Q: The target is the Phage-Barnase-EndoU-ColicinE5/D-RelE like nuclease 2 domain-containing protein.

Target sequence: MKETVVDRYGNQIYLTDERWQHIADTHPYMIGYKEHLLQTLRTGRRKQDAFDSTKYKYYKKFEDLEIGFNHVIVVVKCESAKDNNFVLTAYQTFIYSR

Starting minibinder: MSAAERFLRDARRILRLVAIQLWQENPSNSELVKEVFERSPSMGRREALRVIKRLMRRLRSERLKELARRLARAKLRSAEEIWRAVEEVE

The predicted pose of the binder on its target:
Amino acid sequence: MKETVVDRYGNQIYLTDERWQHIADTHPYMIGYKEHLLQTLRTGRRKQDAFDSTKYKYYKKFEDLEIGFNHVIVVVKCESAKDNNFVLTAYQTFIYSR
Amino acid sequence: MSAAERFLRDARRILRLVAIQLWQENPSNSELVKEVFERSPSMGRREALRVIKRLMRRLRSERLKELARRLARAKLRSAEEIWRAVEEVE
Repeated sequence: MKETVVDRYGNQIYLTDERWQHIADTHPYMIGYKEHLLQTLRTGRRKQDAFDSTKYKYYKKFEDLEIGFNHVIVVVKCESAKDNNFVLTAYQTFIYSR
Repeated sequence: MSAAERFLRDARRILRLVAIQLWQENPSNSELVKEVFERSPSMGRREALRVIKRLMRRLRSERLKELARRLARAKLRSAEEIWRAVEEVE
């Protein structure tokens, strides 16, 4: 099964069950946060990776994450020639604000 | 939300944070972390406190310092009461 969302830029991005399991294995604190992941894609801003132009990081601040974290980051692979955009991984982190 | 509900929510959050510290210290604890995250939403007060107490004994000083830093940033209203309860739970 997969879940699909449209981001703020109009791109369709999907998250497969296999990728979700990978996220739970590598970032277990993401268990229970699938909806935050999807909202980060829907409404978060993004930055292209400096070294791999096919990768984007989506960022969104939340007030209800695990203790010590304030952002969800979602890494998306964008295969533009195929119109194929999918989640690689996601995690929670802390970003200092000025 | 009631004070009791806030206490339980915060205790479960502290439990998950402790599990994260154990995992960051040693990734072989990944199954423990998954279990804590899956079960903590349904844990009662006594069970959550007992597991916190047990897992805290496994943390080394670097992880205890990081735990303290994260708790300080979170400014949980119930933190002092929760630590007292952890000390007293059997």

A: All structures and binding outcomes here are computer predictions, not measurements.

Q: What does R13I+L17I+R73F do to the binder?

A: It makes a far poorer predicted binder. In the starting design, the parent, Arg13 and Leu17 on helix 1 rest against the target's Ile67, while Arg73 on helix 4 meets the target's Phe94. With all three replaced, no reliable bound arrangement emerges, and no single change can be blamed.

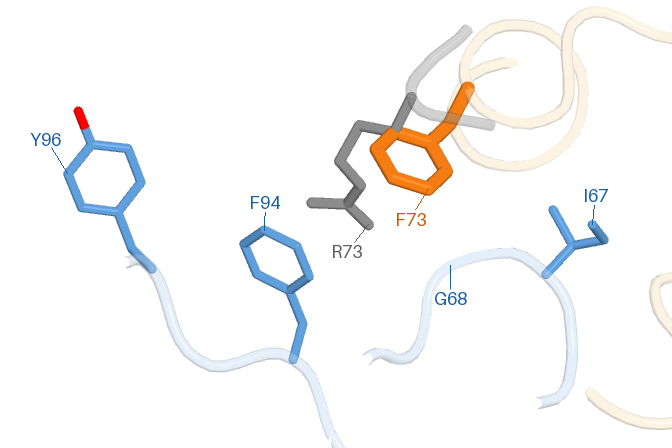
R73F, with the old side chain in gray, the new one in orange, and target Ile67, Gly68, Phe94 and Tyr96 in blue. In every panel, a dashed line is a polar contact in that particular model; only those that persist from model to model count as bonds in the text.

Q: How does L17M+W23M+F37Q fare?

A: This is also a much poorer predicted binder, with no dependable placement. Besides altering Leu17, it removes two aromatic rings: Trp23 covers target Thr26, Pro28 and Tyr29, and Phe37 on helix 2 contacts target Tyr29, Ile31 and Glu66. Flexible methionine and polar glutamine probably cover that patch less well.

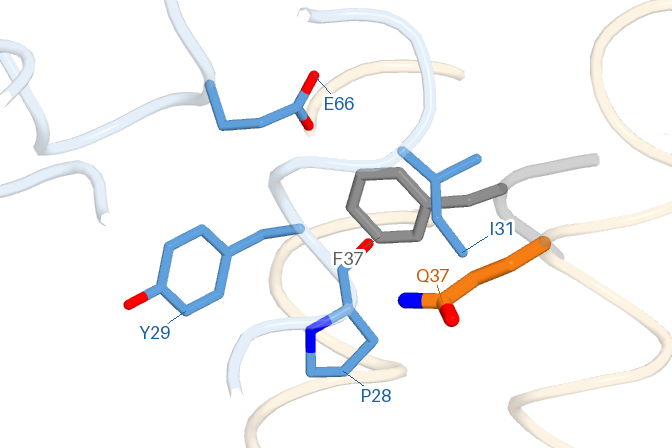
F37Q, overlaid on the parent's pose, with target Pro28, Tyr29, Ile31 and Glu66.

Q: And R13A+R70A?

A: The design is a poorer predicted binder. Ala13 still touches target Ile67. On helix 4, Arg70 grazes target Ile67 and Phe69, whereas Ala70 only brushes Gly68. The arginines may contribute reach or useful positive charge.

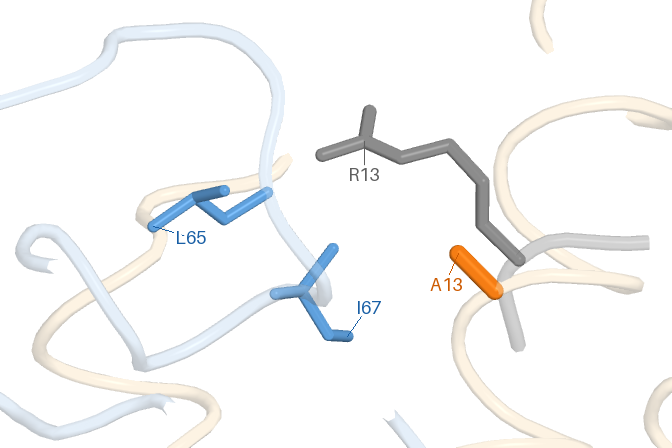
R13A with target Leu65 and Ile67.

Q: What about R13Q+V33F?

A: It gives a far poorer predicted binder, whose contacts cannot be trusted. In the parent, Arg13 meets target Ile67 and Val33 on helix 2 sits against target Pro28. Phenylalanine may be too bulky there, though the change at 13 could also be responsible.

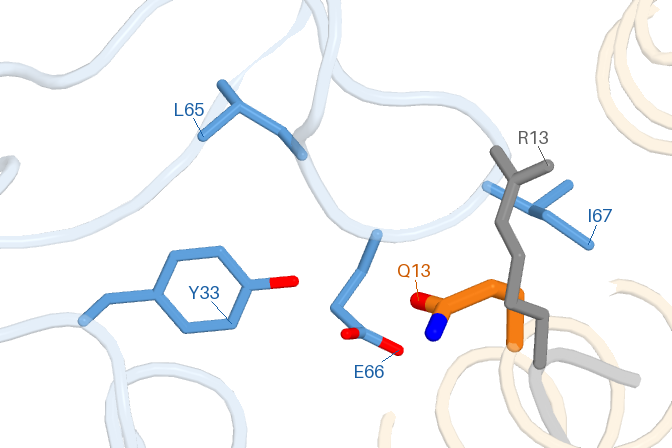
R13Q, overlaid on the parent's pose, with target Tyr33, Leu65, Glu66 and Ile67.

Q: What happens with K34D+L71A?

A: The result is a much poorer predicted binder with no clear docking position. Lys34 on helix 2 forms a salt bridge with target Asp25 and touches target Ile31, so aspartate likely turns attraction into repulsion. The design also shortens Leu71 on helix 4, which skims target Ile67.

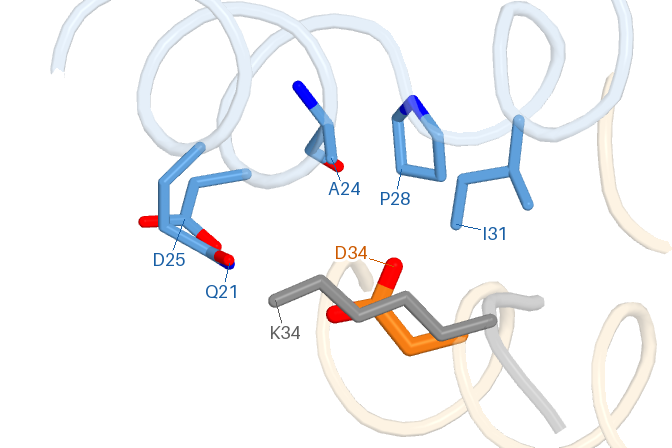
K34D with target Asp25, Pro28 and Ile31.

Q: How does I20V+F37E+R73M compare?

A: It is a far poorer predicted binder, and its placement is uncertain. The changes affect Ile20 on helix 1, which leans on target Tyr29, along with Phe37 and Arg73. Glutamate at 37 looks especially unsuitable, since it would put negative charge beside the target's Glu66 and nonpolar Ile31, but its effect is not isolated.

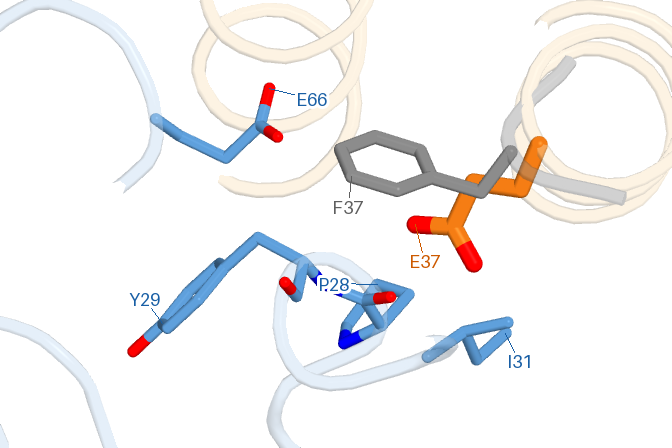
F37E, overlaid on the parent's pose, with target Pro28, Tyr29, Ile31 and Glu66.

Q: And K34I+F37G?

A: Again the design is a much poorer predicted binder, without a convincing complex. Isoleucine cannot form the salt bridge to target Asp25, and glycine has no side chain to offer target Tyr29 and Ile31. Glycine may also loosen helix 2.

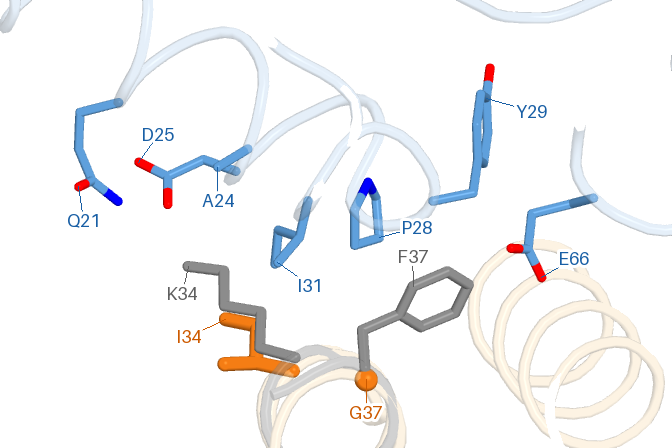
K34I+F37G, overlaid on the parent's pose, with target Asp25, Tyr29, Ile31 and Glu66.

Q: What does L17A+R60G do?

A: It yields a better predicted binder, which becomes the parent. Ala17 only grazes target Ile67, where leucine makes full contact, but binder Ile20 now also reaches target Glu66 and Phe69. Position 60, in a loop, has no lasting target contact either way. The smaller side chain may let helix 1 settle differently, or glycine may ease the loop.

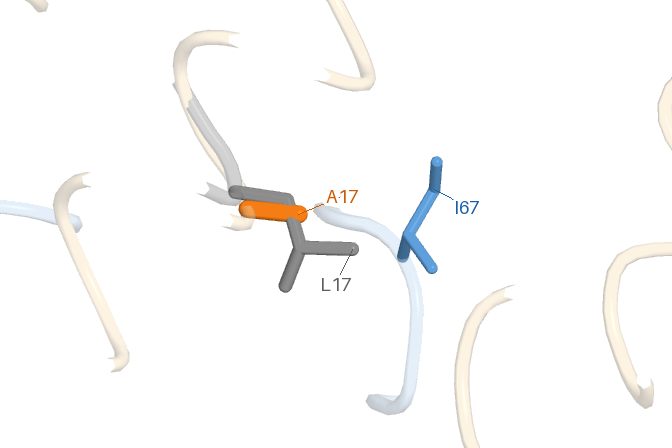
L17A with target Ile67.

Q: How about V51E+S61E+A68R?

A: This too is a better predicted binder, and all three changes carry forward. Position 51 on helix 3 and positions 61 and 68 on helix 4 make no consistent target contact before or after. Binder Ser30 gains a hydrogen bond to the backbone of target Asp25, but the contacts do not explain how these changes help.

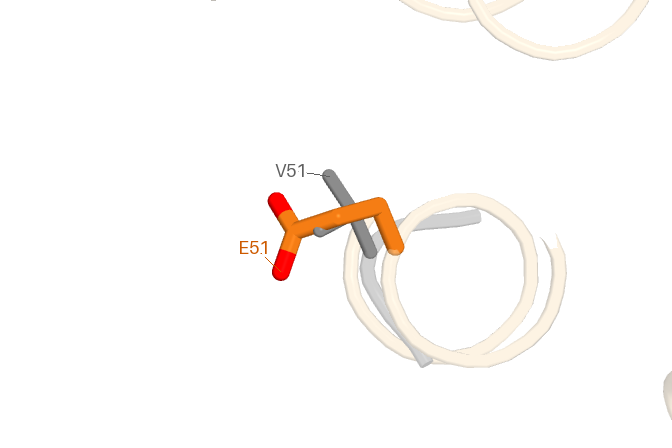
V51E, with no target residue near enough to draw.

Q: What comes of R13Q+L71E?

A: A far poorer predicted binder results. Gln13 keeps its contact with target Ile67, but Leu71, which now lies against Ile67 in the parent, loses that contact as glutamate. Binder Lys34, Arg70 and Ala74 also lose packing against target Asp25, Gly68 and Ile67, respectively, and binder Glu31 approaches the like-charged Asp25. A charge probably suits the nonpolar Ile67 poorly, although R13Q may contribute.

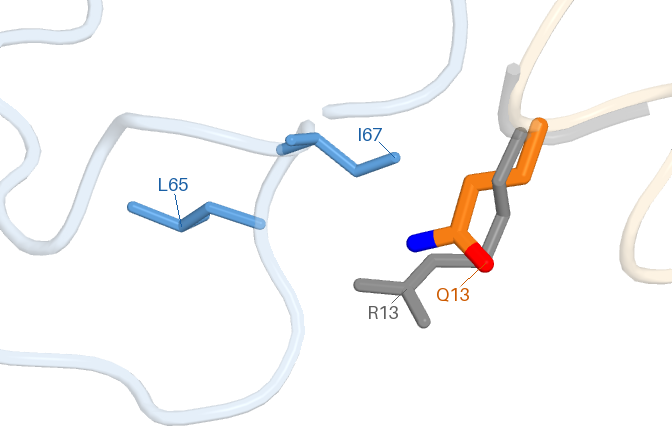
R13Q with target Leu65 and Ile67.

Q: And R16Y+K34R?

A: That pair makes a much poorer predicted binder with no reliable placement. Both salt bridges are affected: Arg16 on helix 1 pairs with target Glu66, and Lys34 with target Asp25. Tyrosine lacks the charge for the first, while arginine keeps the charge for the second but may fit differently.

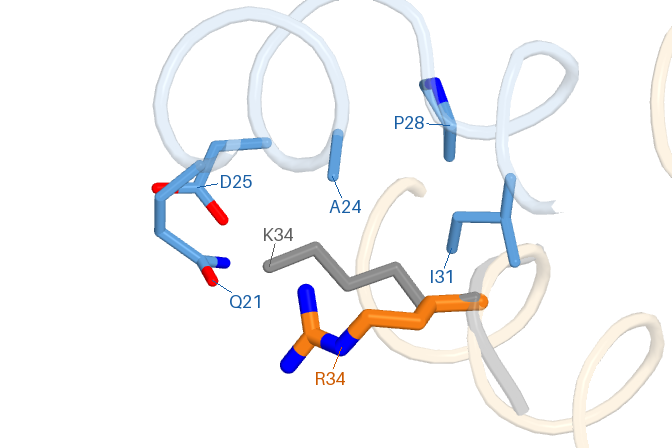
K34R, overlaid on the parent's pose, with target Asp25, Pro28 and Ile31.

Q: How does Q24E+R73E fare?

A: It is a better predicted binder and takes over as parent. Position 24 on helix 1 brushes target Phe69 before and after, and position 73 by now has no persistent contact as either residue. Binder Lys34 shifts its packing from target Asp25 to Pro28 while keeping the salt bridge, and binder Glu31 comes near Asp25, normally an unfavorable pairing. These contacts do not clearly explain the gain.

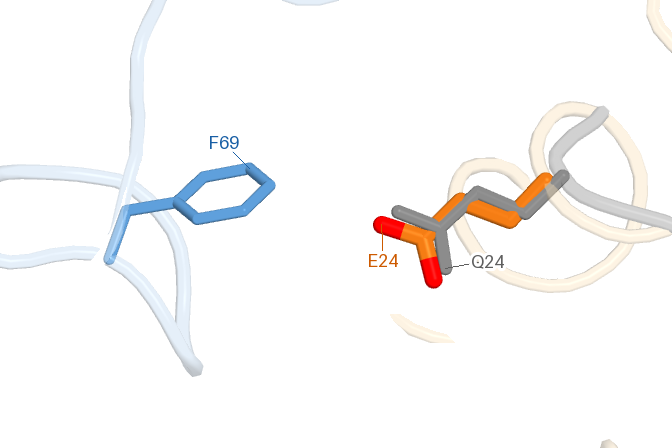
Q24E with target Phe69.

Q: What about R16F+A74L?

A: The design is a far poorer predicted binder, with no trustworthy bound structure. Phenylalanine cannot replace the salt bridge from Arg16 to target Glu66. Ala74 on helix 4 fits against target Ile67, where leucine may lack room.

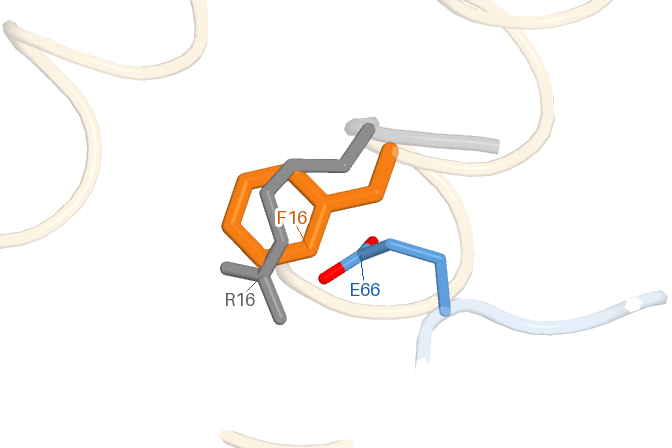
R16F, overlaid on the parent's pose, with target Glu66.

Q: What does R16Q+F37I give?

A: It gives a much poorer predicted binder whose position is unresolved. Both parent residues touch target Glu66. Glutamine drops the complementary charge, and branched isoleucine probably cannot span target Tyr29, Ile31 and Glu66 as the flat ring does.

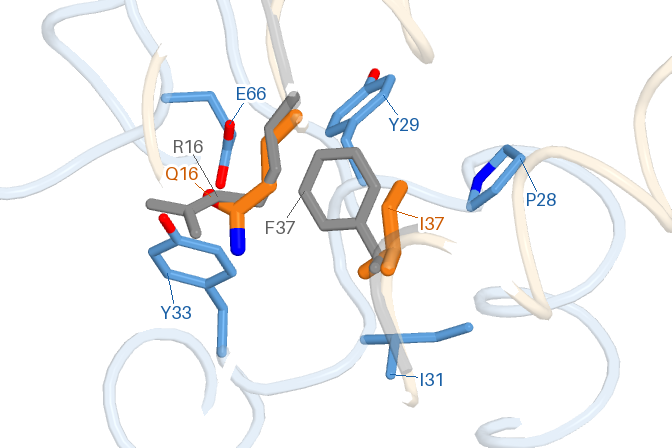
R16Q+F37I with target Pro28, Tyr29, Ile31, Tyr33 and Glu66.

Q: And I20L+F37Y?

A: This is a far poorer predicted binder, although both changes are conservative. Leu20 keeps target Tyr29 and Phe69 but loses Glu66. Tyr37 retains the ring's contacts, adding target Pro28 and a hydrogen bond to Glu66. Elsewhere, binder Ala17 and Trp23 gain contact with target Ile67 and Thr26, while binder Lys34 and Leu76 lose target Pro28 and Ile67. This mixed picture does not explain so large a drop.

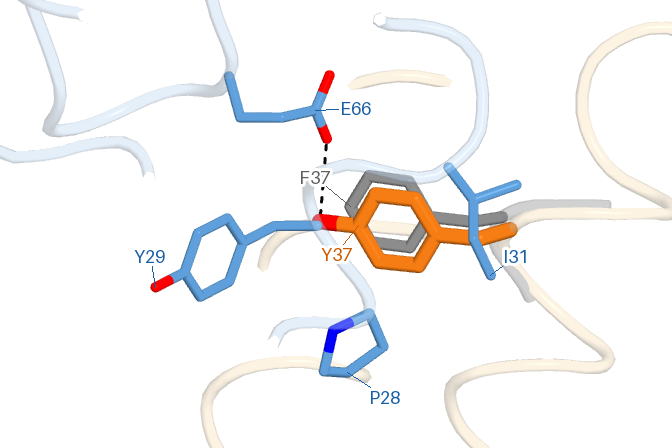
F37Y with target Pro28, Tyr29, Ile31 and Glu66.

Q: How does V33T+E38M compare?

A: As a predicted binder it is about equal to the parent, which stays. On helix 2, Thr33 meets target Pro28 as valine does, and Met38 meets target Ile31 as glutamate does. Similar shape at 33 and similar reach at 38 may be enough.

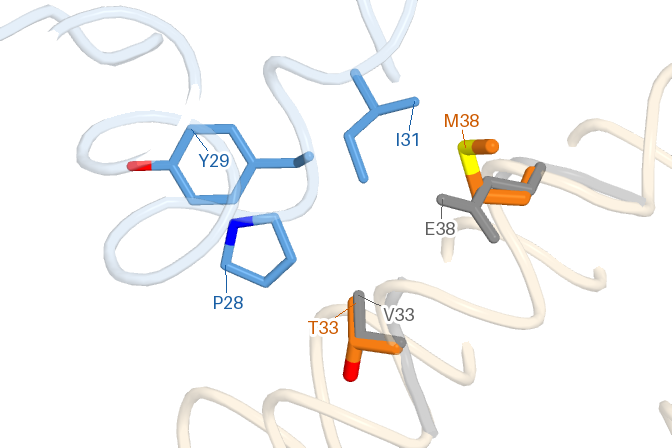
V33T+E38M with target Pro28, Tyr29 and Ile31.

Q: Which design is best overall?

A: The one carrying L17A+Q24E+V51E+R60G+S61E+A68R+R73E. It is a far better predicted binder than the start, with a confidently modelled interface.

Its sequence: MSAAERFLRDARRILRAVAIQLWEENPSNSELVKEVFERSPSMGRREALREIKRLMRRLGEERLKELRRRLAEAKLRSAEEIWRAVEEVE

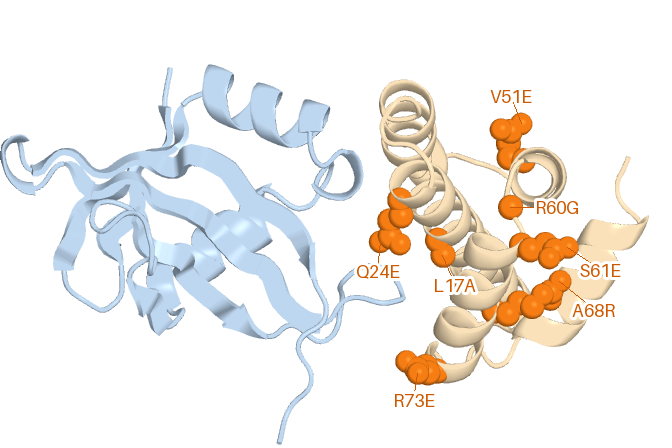
The final complex, with the target in pale blue, the binder in pale orange, and side chains that differ from the start as orange spheres.

Q: What does this target want from a binder?

A: The predictions favor a nonpolar core flanked by two salt bridges. Binder Ile20, Trp23, Val33 and Phe37 together cover target Pro28, Tyr29 and Ile31, while positively charged Arg16 and Lys34 pair with target Glu66 and Asp25. Target Ile67 is surrounded by the binder's long Arg13 and nonpolar Leu71, Ala74 and Leu76, with Arg70 against target Gly68. Small alanine suits position 17, and threonine at 33 with methionine at 38 is tolerated.

They disfavor designs that remove the positive charge at 16 or 34, put an acid at 71, add bulk at 33 or 74, or replace Phe37, even with tyrosine. Each of those changes comes with others, so the individual preferences are inferences. The favored designs keep the core and both salt bridges, and vary positions at the edge of the interface or away from it.